The target is a tetratricopeptide repeat protein from Nostoc sp.

Target sequence: MQQEFDDEIAYYEKAINIYSSLNNPHQAGNSYNNLGNVYQAKQDFQNAAECYQVAYEIYSNFQDWSNASQTLGKWGRVLEAQENYAQALPIFIRGLAIGLQHYQDSIGYYINALARMLQQVGERQFQVIWREATGEECAGEVHEAIWAARDELG

Starting minibinder sequence: DRLKSLFHRASDEIRRALEDDDDDDEDEARSLRAEARLAFILALRRGWTEDRLEAEFSRILRRARRRRR

Predicted structure:
Amino acid sequence: MQQEFDDEIAYYEKAINIYSSLNNPHQAGNSYNNLGNVYQAKQDFQNAAECYQVAYEIYSNFQDWSNASQTLGKWGRVLEAQENYAQALPIFIRGLAIGLQHYQDSIGYYINALARMLQQVGERQFQVIWREATGEECAGEVHEAIWAARDELG
Amino acid sequence: DRLKSLFHRASDEIRRALEDDDDDDEDEARSLRAEARLAFILALRRGWTEDRLEAEFSRILRRARRRRR
């Protein structure tokens, strides 16, 4: 089990080196995402988050919003698993922004994720972190949707 | 309250479409319901027609039904 993770890590690290030498950054992004999945399965959340961050940056640079959103969601969930809500919350805010602007199929996922954050940190801290990330408080229809989703969590 | 009735029907249809009841289906149902609720809130606040709201619910329901495949 531990050796199988190590073999998978070596495989994706080799793939990353190959795609970088071939100047194929989008495929390097796919390899970083898959490496993140291996670290997540190993419960190495710090290395998983680092891999997902690199993959997200690559996908975002290519305007690959489907993969950017999926990877960003995984990154946020790893931070949430570490109970690092202060760092997870800005990741999920960015995911919601991508959904509203580019990839509407992810909107519900990020509203639900933000509702979990609101439940965990409370309204005051949620607004502090939101304001730090966006420059303004969470308000309007988005605020209404997140609060309603939090109320459904019970 | 036509819009509210449309939302409640859509919410019930999402639940039924994902009723195979593993943990992934419950999270997916919550996500799709949250998307439908935002559409409902937007319809109320921005004065969407019933047809526009129904189109959004239809899009969401097609995704829920594809998950069964």

None of the binders described here has been made or tested, and all structures and binding effects are computed predictions.

The first mutant, Leu32→His, is predicted to be a far worse binder than the starting design. Leu32 lies in the binder's second helix and has no steady contact with the target, yet with histidine there the complex cannot be modelled with confidence. No lost contact explains this. The leucine may support the binder's own fold in a way that a more polar ring cannot. The starting design remains the current lead.

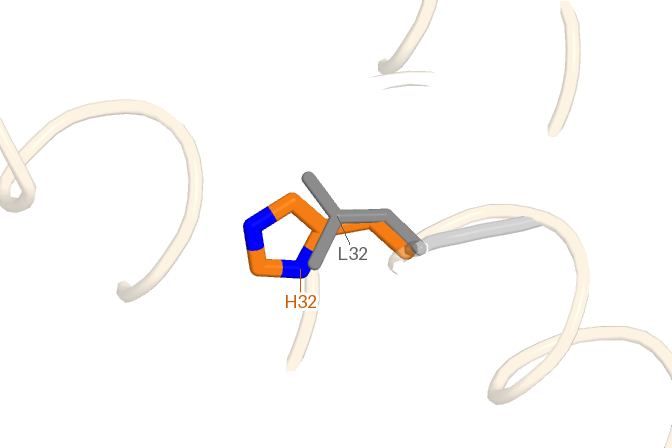
Leu32→His, with the old side chain in gray and the new one in orange; target residues, blue in the close-ups, are too distant to appear here. In every panel, a dashed line is a polar contact in that particular model; the description keeps to bonds found in a majority of the models.

Modelling Ala29→Phe suggests far better binding to the target. This position is also in the second helix, and neither the alanine nor the phenylalanine touches the target consistently, so the contacts leave the gain unexplained. An indirect effect is possible, with the large hydrophobic ring steadying the helix against the rest of the binder. This mutant becomes the current lead.

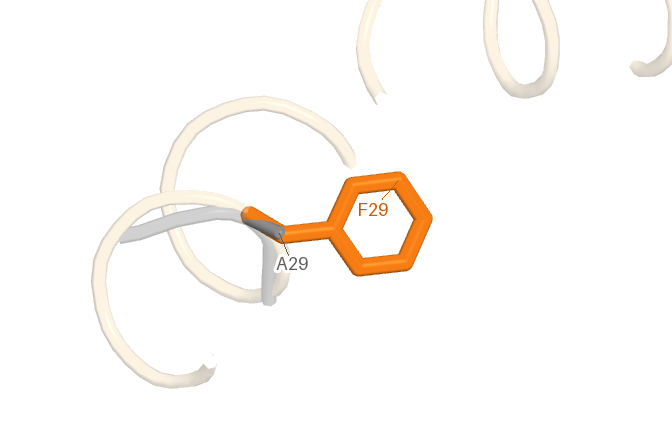
Ala29→Phe, with no target residue near enough to be drawn.

With Glu35→Tyr, the design is expected to end up a weaker binder than the current lead. Glu35, in the second helix, sits close to the like charge of target Asp105. Tyrosine removes that pairing and rests against target Ile107, but binder Arg59 loses its packing against target Gln104. Although relieving a repulsion looks favorable in isolation, the bulkier ring may disturb the fit nearby by more than it gains. Glu35 is retained.

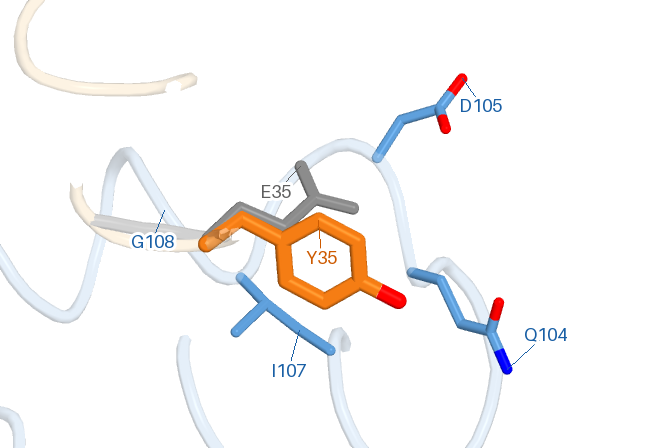
Glu35→Tyr beside target Gln104, Asp105, Ile107 and Gly108.

The computed effect of Arg59→Lys on binding is roughly neutral. Arg59, in the third helix, lies against target Gln104 and forms a salt bridge with target Asp105, whereas lysine only grazes Gln104. Binder Arg63 also loses its hydrogen bond to the Asp105 backbone. In exchange, the backbone of binder Arg30 gains a hydrogen bond to target Asn112, and binder Glu35 no longer sits close to Asp105. These changes may offset one another, and the replacement is not adopted.

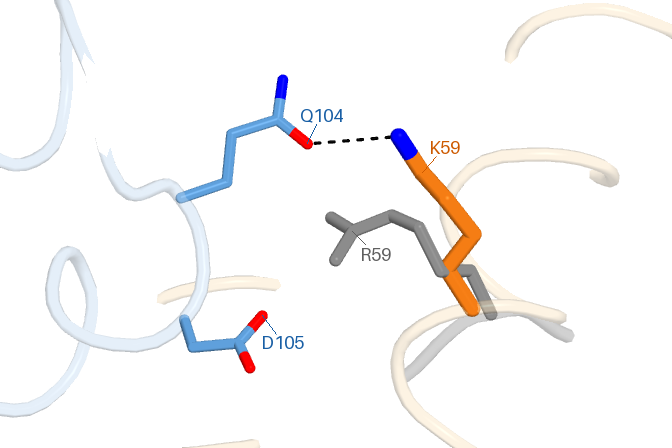
Arg59→Lys beside target Gln104 and Asp105.

Leu38→Ile is flagged for a possible large loss of predicted affinity. Leu38, in the second helix, fits against target Ile111, Glu141 and Ala145, and the isoleucine mutant yields no reliable bound arrangement. Since the two side chains are equal in size and similarly hydrophobic, shape is the likely cause. Isoleucine branches right next to the backbone, which may crowd the helix surface and leave less of the side chain reaching into the target. The current lead keeps Leu38.

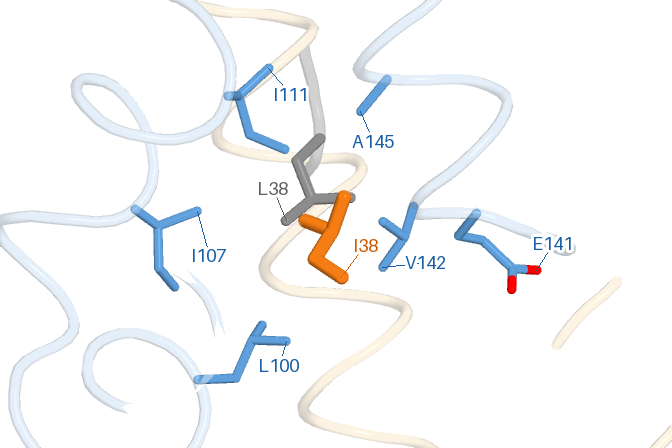
Leu38→Ile with target Leu100, Ile107, Ile111, Glu141, Val142 and Ala145.

In this binder, Arg30→Tyr does not appreciably alter predicted binding. In the current lead, Arg30 of the second helix leans on target Leu153, while tyrosine makes only a glancing contact with target Asn112. Elsewhere, binder Glu35 is no longer near the charge of target Asp105, and binder Arg59 stops packing against target Gln104. The side chain at position 30 appears to contribute little that is specific, and arginine stays.

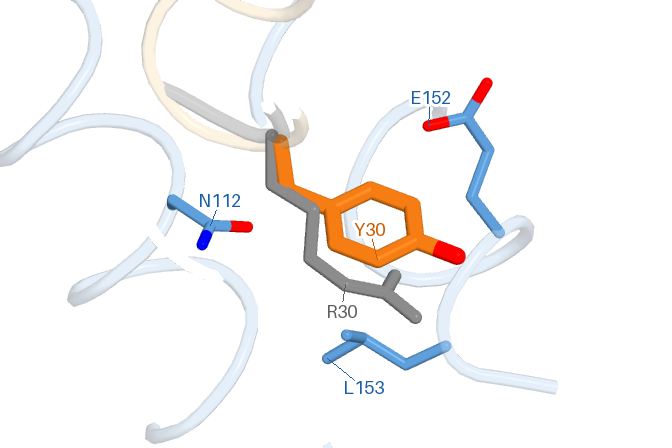
Arg30→Tyr near target Asn112, Glu152 and Leu153.

Against the target, the Arg33→His mutant is predicted to be a worse binder than the current lead. Arg33 extends from the second helix to form a salt bridge with target Glu152, which histidine scarcely reaches. Histidine is shorter and mostly uncharged at neutral pH, so the loss probably reflects a need for both length and positive charge here. The replacement is dropped.

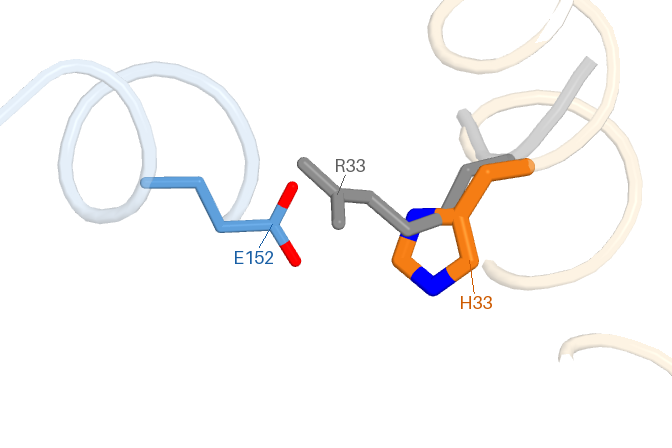
Arg33→His beside target Glu152.

Modelling Ala34→Leu suggests far poorer binding to the target. Ala34, in the second helix, nestles against target Gly108 and Ile111, and the leucine mutant has no dependable placement on the target. A glycine in a helix leaves a flat patch that lets a partner helix approach closely. The methyl group of alanine suits such a patch, whereas leucine probably holds the helices apart. Ala34 is kept.

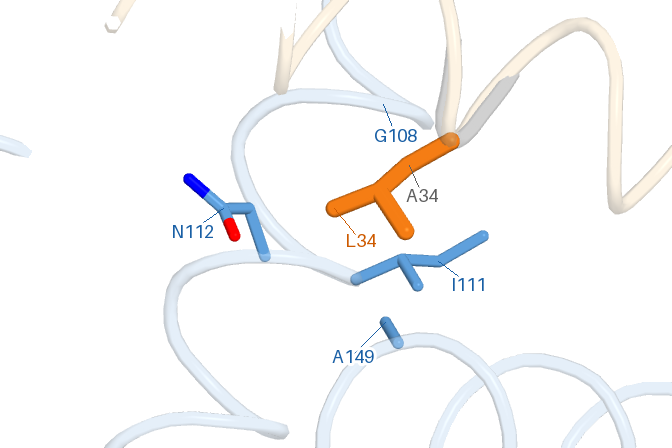
Ala34→Leu, laid onto the earlier design's pose, with target Gly108, Ile111, Asn112 and Ala149.

With Leu42→Val, the design is expected to end up a stronger binder. Both side chains sit in the second helix and lie against target Glu141, so the direct contact is preserved. The differences appear elsewhere: the backbone of binder Arg30 gains a hydrogen bond to target Asn112, binder Arg45 comes to rest on target Gly140, and binder Glu35 is no longer close to the charge of target Asp105. The smaller side chain may allow the whole helix to settle more favorably. This mutant, carrying Phe29 and Val42, becomes the current lead.

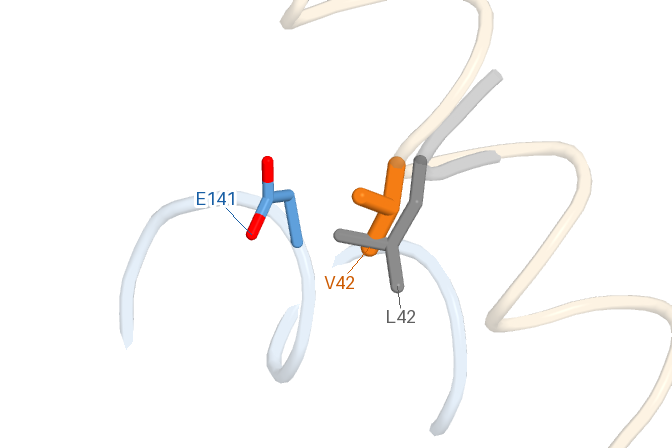
Leu42→Val beside target Glu141.

The computed effect of Arg45→Trp on binding is strongly negative. Arg45, in the second helix, lies across target Gly140 and Glu141 and forms a salt bridge with target Glu144. With tryptophan, the position of the binder on the target becomes uncertain. The indole offers ample surface but no positive charge, and its rigid bulk is probably a poor substitute for a flexible cation on this acidic patch. The current lead is unchanged.

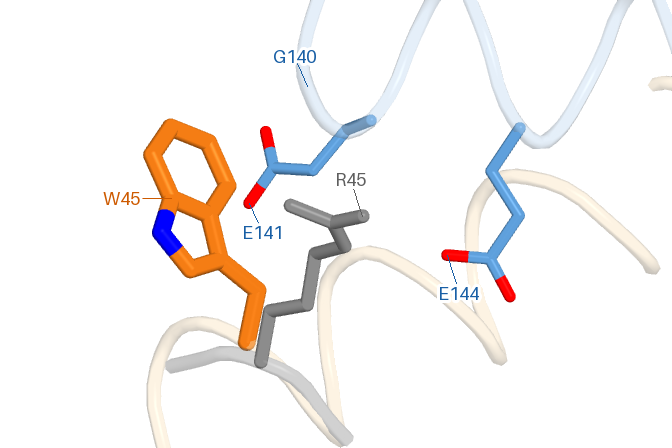
Arg45→Trp, laid onto the earlier design's pose, with target Gly140, Glu141 and Glu144.

Glu35→Gly is flagged for a possible steep drop in predicted affinity. In the current lead, Glu35 only brushes target Gln104, Asp105, Ile107 and Gly108, yet the glycine mutant gives no trustworthy model of the complex. Such light contacts hardly account for the size of the effect. Glycine favors helices much less than glutamate does and may loosen the helix that carries most of the interface. Tyrosine is also a poorer helix former than glutamate, which fits its milder loss at this position. Glu35 is again retained.

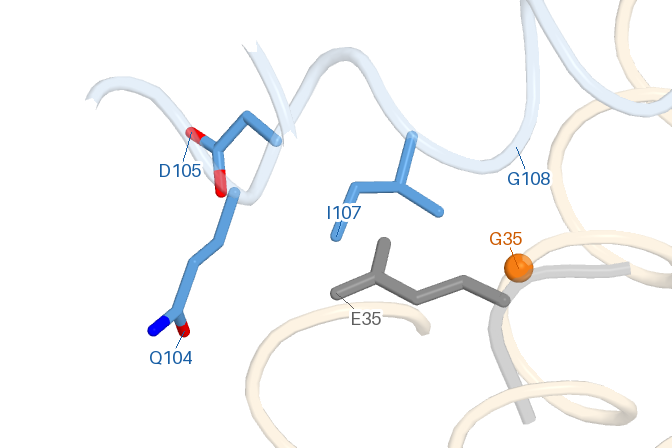
Glu35→Gly beside target Gln104, Asp105, Ile107 and Gly108.

In this binder, Arg45→Glu sharply reduces predicted binding. Glutamate still rests against target Glu141, but the salt bridge with target Glu144 and the contact with target Gly140 are gone, and its negative charge now lies near both target glutamates. Binder Glu35 also returns to the vicinity of target Asp105, and binder Arg30 loses its backbone hydrogen bond to target Asn112. Exchanging attraction for repulsion is the likely cause, in keeping with a need for positive charge at position 45. The replacement is rejected.

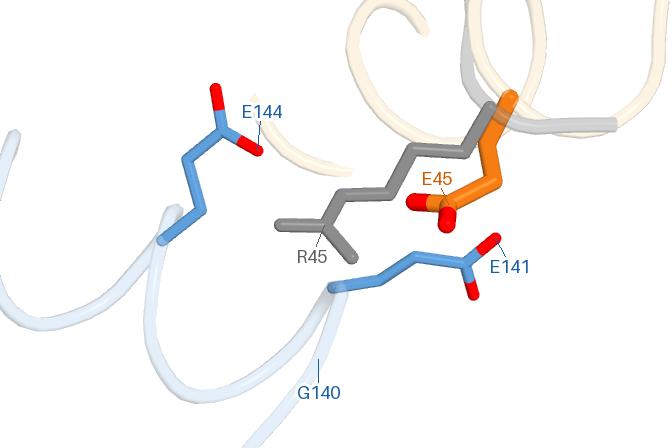
Arg45→Glu beside target Gly140, Glu141 and Glu144.

The Arg63→Asn mutant is predicted to bind the target less well than the current lead. Arg63, in the third helix, packs against target Asp105, forms a salt bridge with it and donates a hydrogen bond to its backbone. The short, neutral asparagine manages only a hydrogen bond to Asp105, and the link between the binder's Arg30 backbone and target Asn112 is lost as well. This less complete hold on Asp105 plausibly explains the decline, and Arg63 stays.

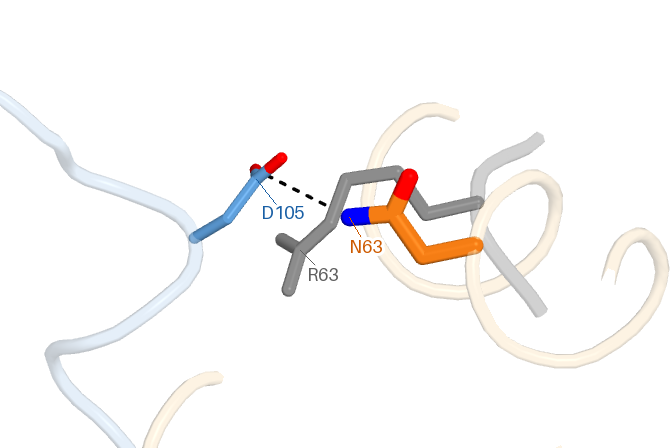
Arg63→Asn beside target Asp105.

Modelling Arg63→Lys suggests much poorer binding to the target. Lysine preserves the salt bridge with target Asp105 but neither the packing nor the hydrogen bond to its backbone, and a new contact between binder Ser31 and target Gly108 does not make up the difference. Charge alone therefore seems insufficient. The broad guanidinium group of arginine can engage side chain and backbone together, which neither replacement achieves. The contacts do not show why lysine fares worse than asparagine. The current lead keeps Arg63.

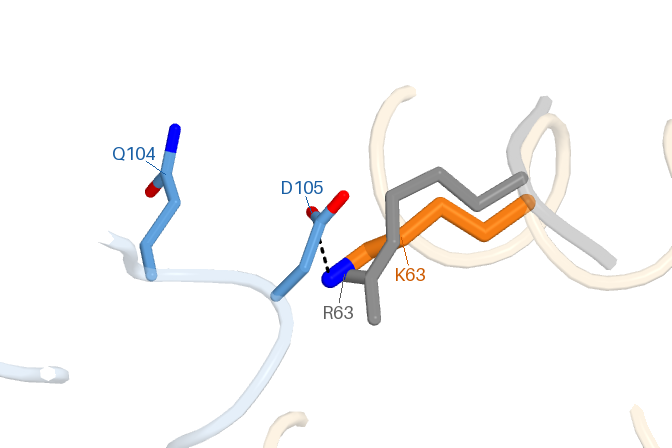
Arg63→Lys beside target Gln104 and Asp105.

With Arg45→Tyr, the design is expected to end up a far weaker binder. Tyrosine cannot reproduce the salt bridge from Arg45 to target Glu144, even though its hydroxyl can donate a hydrogen bond, and the mutant does not settle into a credible complex. Tryptophan, glutamate and tyrosine all remove the positive charge and all bring large predicted losses, suggesting that the charge is central to this contact. Arg45 is retained.

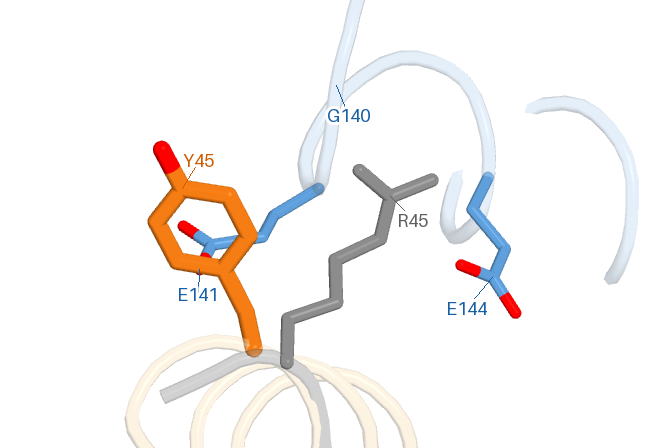
Arg45→Tyr, laid onto the earlier design's pose, with target Gly140, Glu141 and Glu144.

The computed effect of Leu38→Tyr on binding is positive. Leucine contacts target Ile111, Glu141 and Ala145. Tyrosine keeps Ile111 and Glu141, gives up Ala145, and extends to target Leu100, Ile107 and Val142. The gain comes even though binder Glu35 again lies near the like charge of target Asp105. The longer aromatic side chain appears to fill a hydrophobic hollow that leucine only partly occupies. Taken with the isoleucine result, this suggests that the site rewards reach and disfavors branching next to the backbone. This mutant becomes the current lead, with Tyr38 joining Phe29 and Val42.

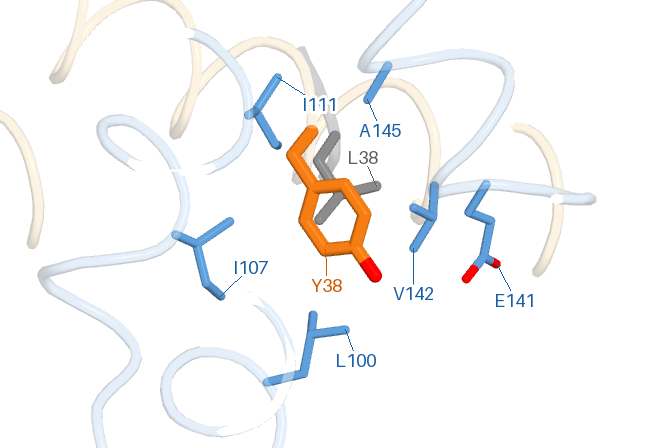
Leu38→Tyr with target Leu100, Ile107, Ile111, Glu141, Val142 and Ala145.

Asp24→Arg is flagged as likely to leave predicted affinity about the same. Position 24 lies in a binder loop, where neither residue makes a lasting contact with the target. The indifference to a charge reversal suggests that added positive charge does little when it has no acidic partner within reach. The replacement is not carried forward.

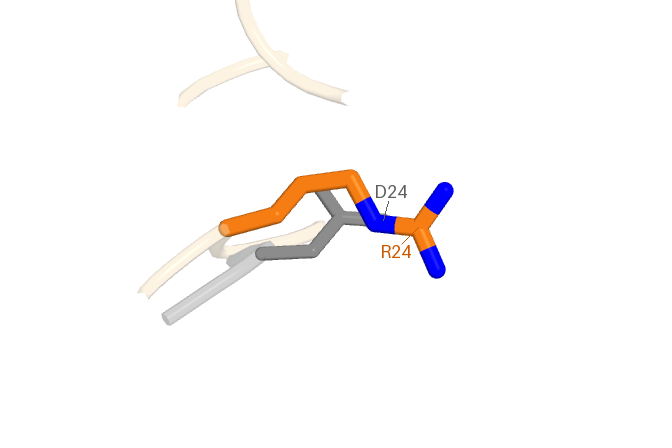
Asp24→Arg, with no target residue near enough to be drawn.

The best design overall combines Ala29→Phe, Leu42→Val and Leu38→Tyr. It is predicted to bind far better than the starting design, and its interface is modelled with confidence.

Final minibinder sequence: DRLKSLFHRASDEIRRALEDDDDDDEDEFRSLRAEARYAFIVALRRGWTEDRLEAEFSRILRRARRRRR

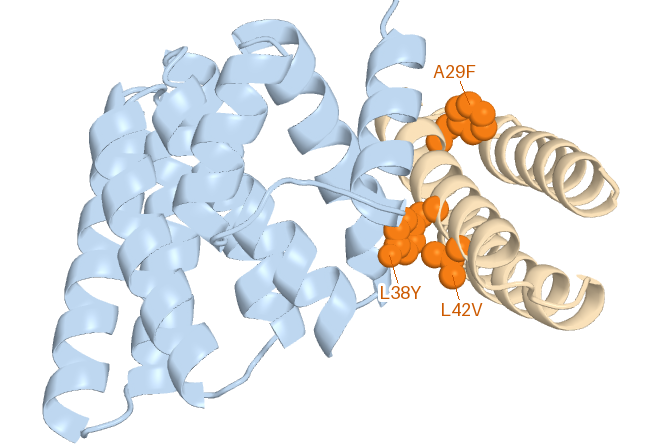
The whole final complex, with the target in pale blue, the binder in pale orange and the side chains that differ from the start as orange spheres.

For this target, the predictions favor a helix with a closely fitted hydrophobic center, flanked by arginines that meet acidic residues. At binder position 38 they favor tyrosine, which reaches target Leu100, Ile107, Ile111 and Val142. Position 34 is best left as a small alanine against target Gly108, and valine is preferred to leucine at position 42 against target Glu141. Binder Ile41 adds packing against target Glu141, Glu144 and Ala145, although it is not varied here.

Around this center, the predictions favor binder Arg33 for target Glu152, Arg45 for target Glu144 and Arg63 for target Asp105, where even lysine is a poor substitute. Binder Arg37 and Arg46, also unvaried, form salt bridges with target Glu152 and Glu141, respectively. Binder positions 24, 30 and 59 tolerate the replacements tried.

The predictions argue against bulk at binder position 34, isoleucine at 38, aromatic or acidic residues at 45, and tyrosine or glycine in place of Glu35, despite that glutamate's nearness to target Asp105. They also favor Phe29 and Leu32, which have no steady contact with the target and may matter through the binder's own fold.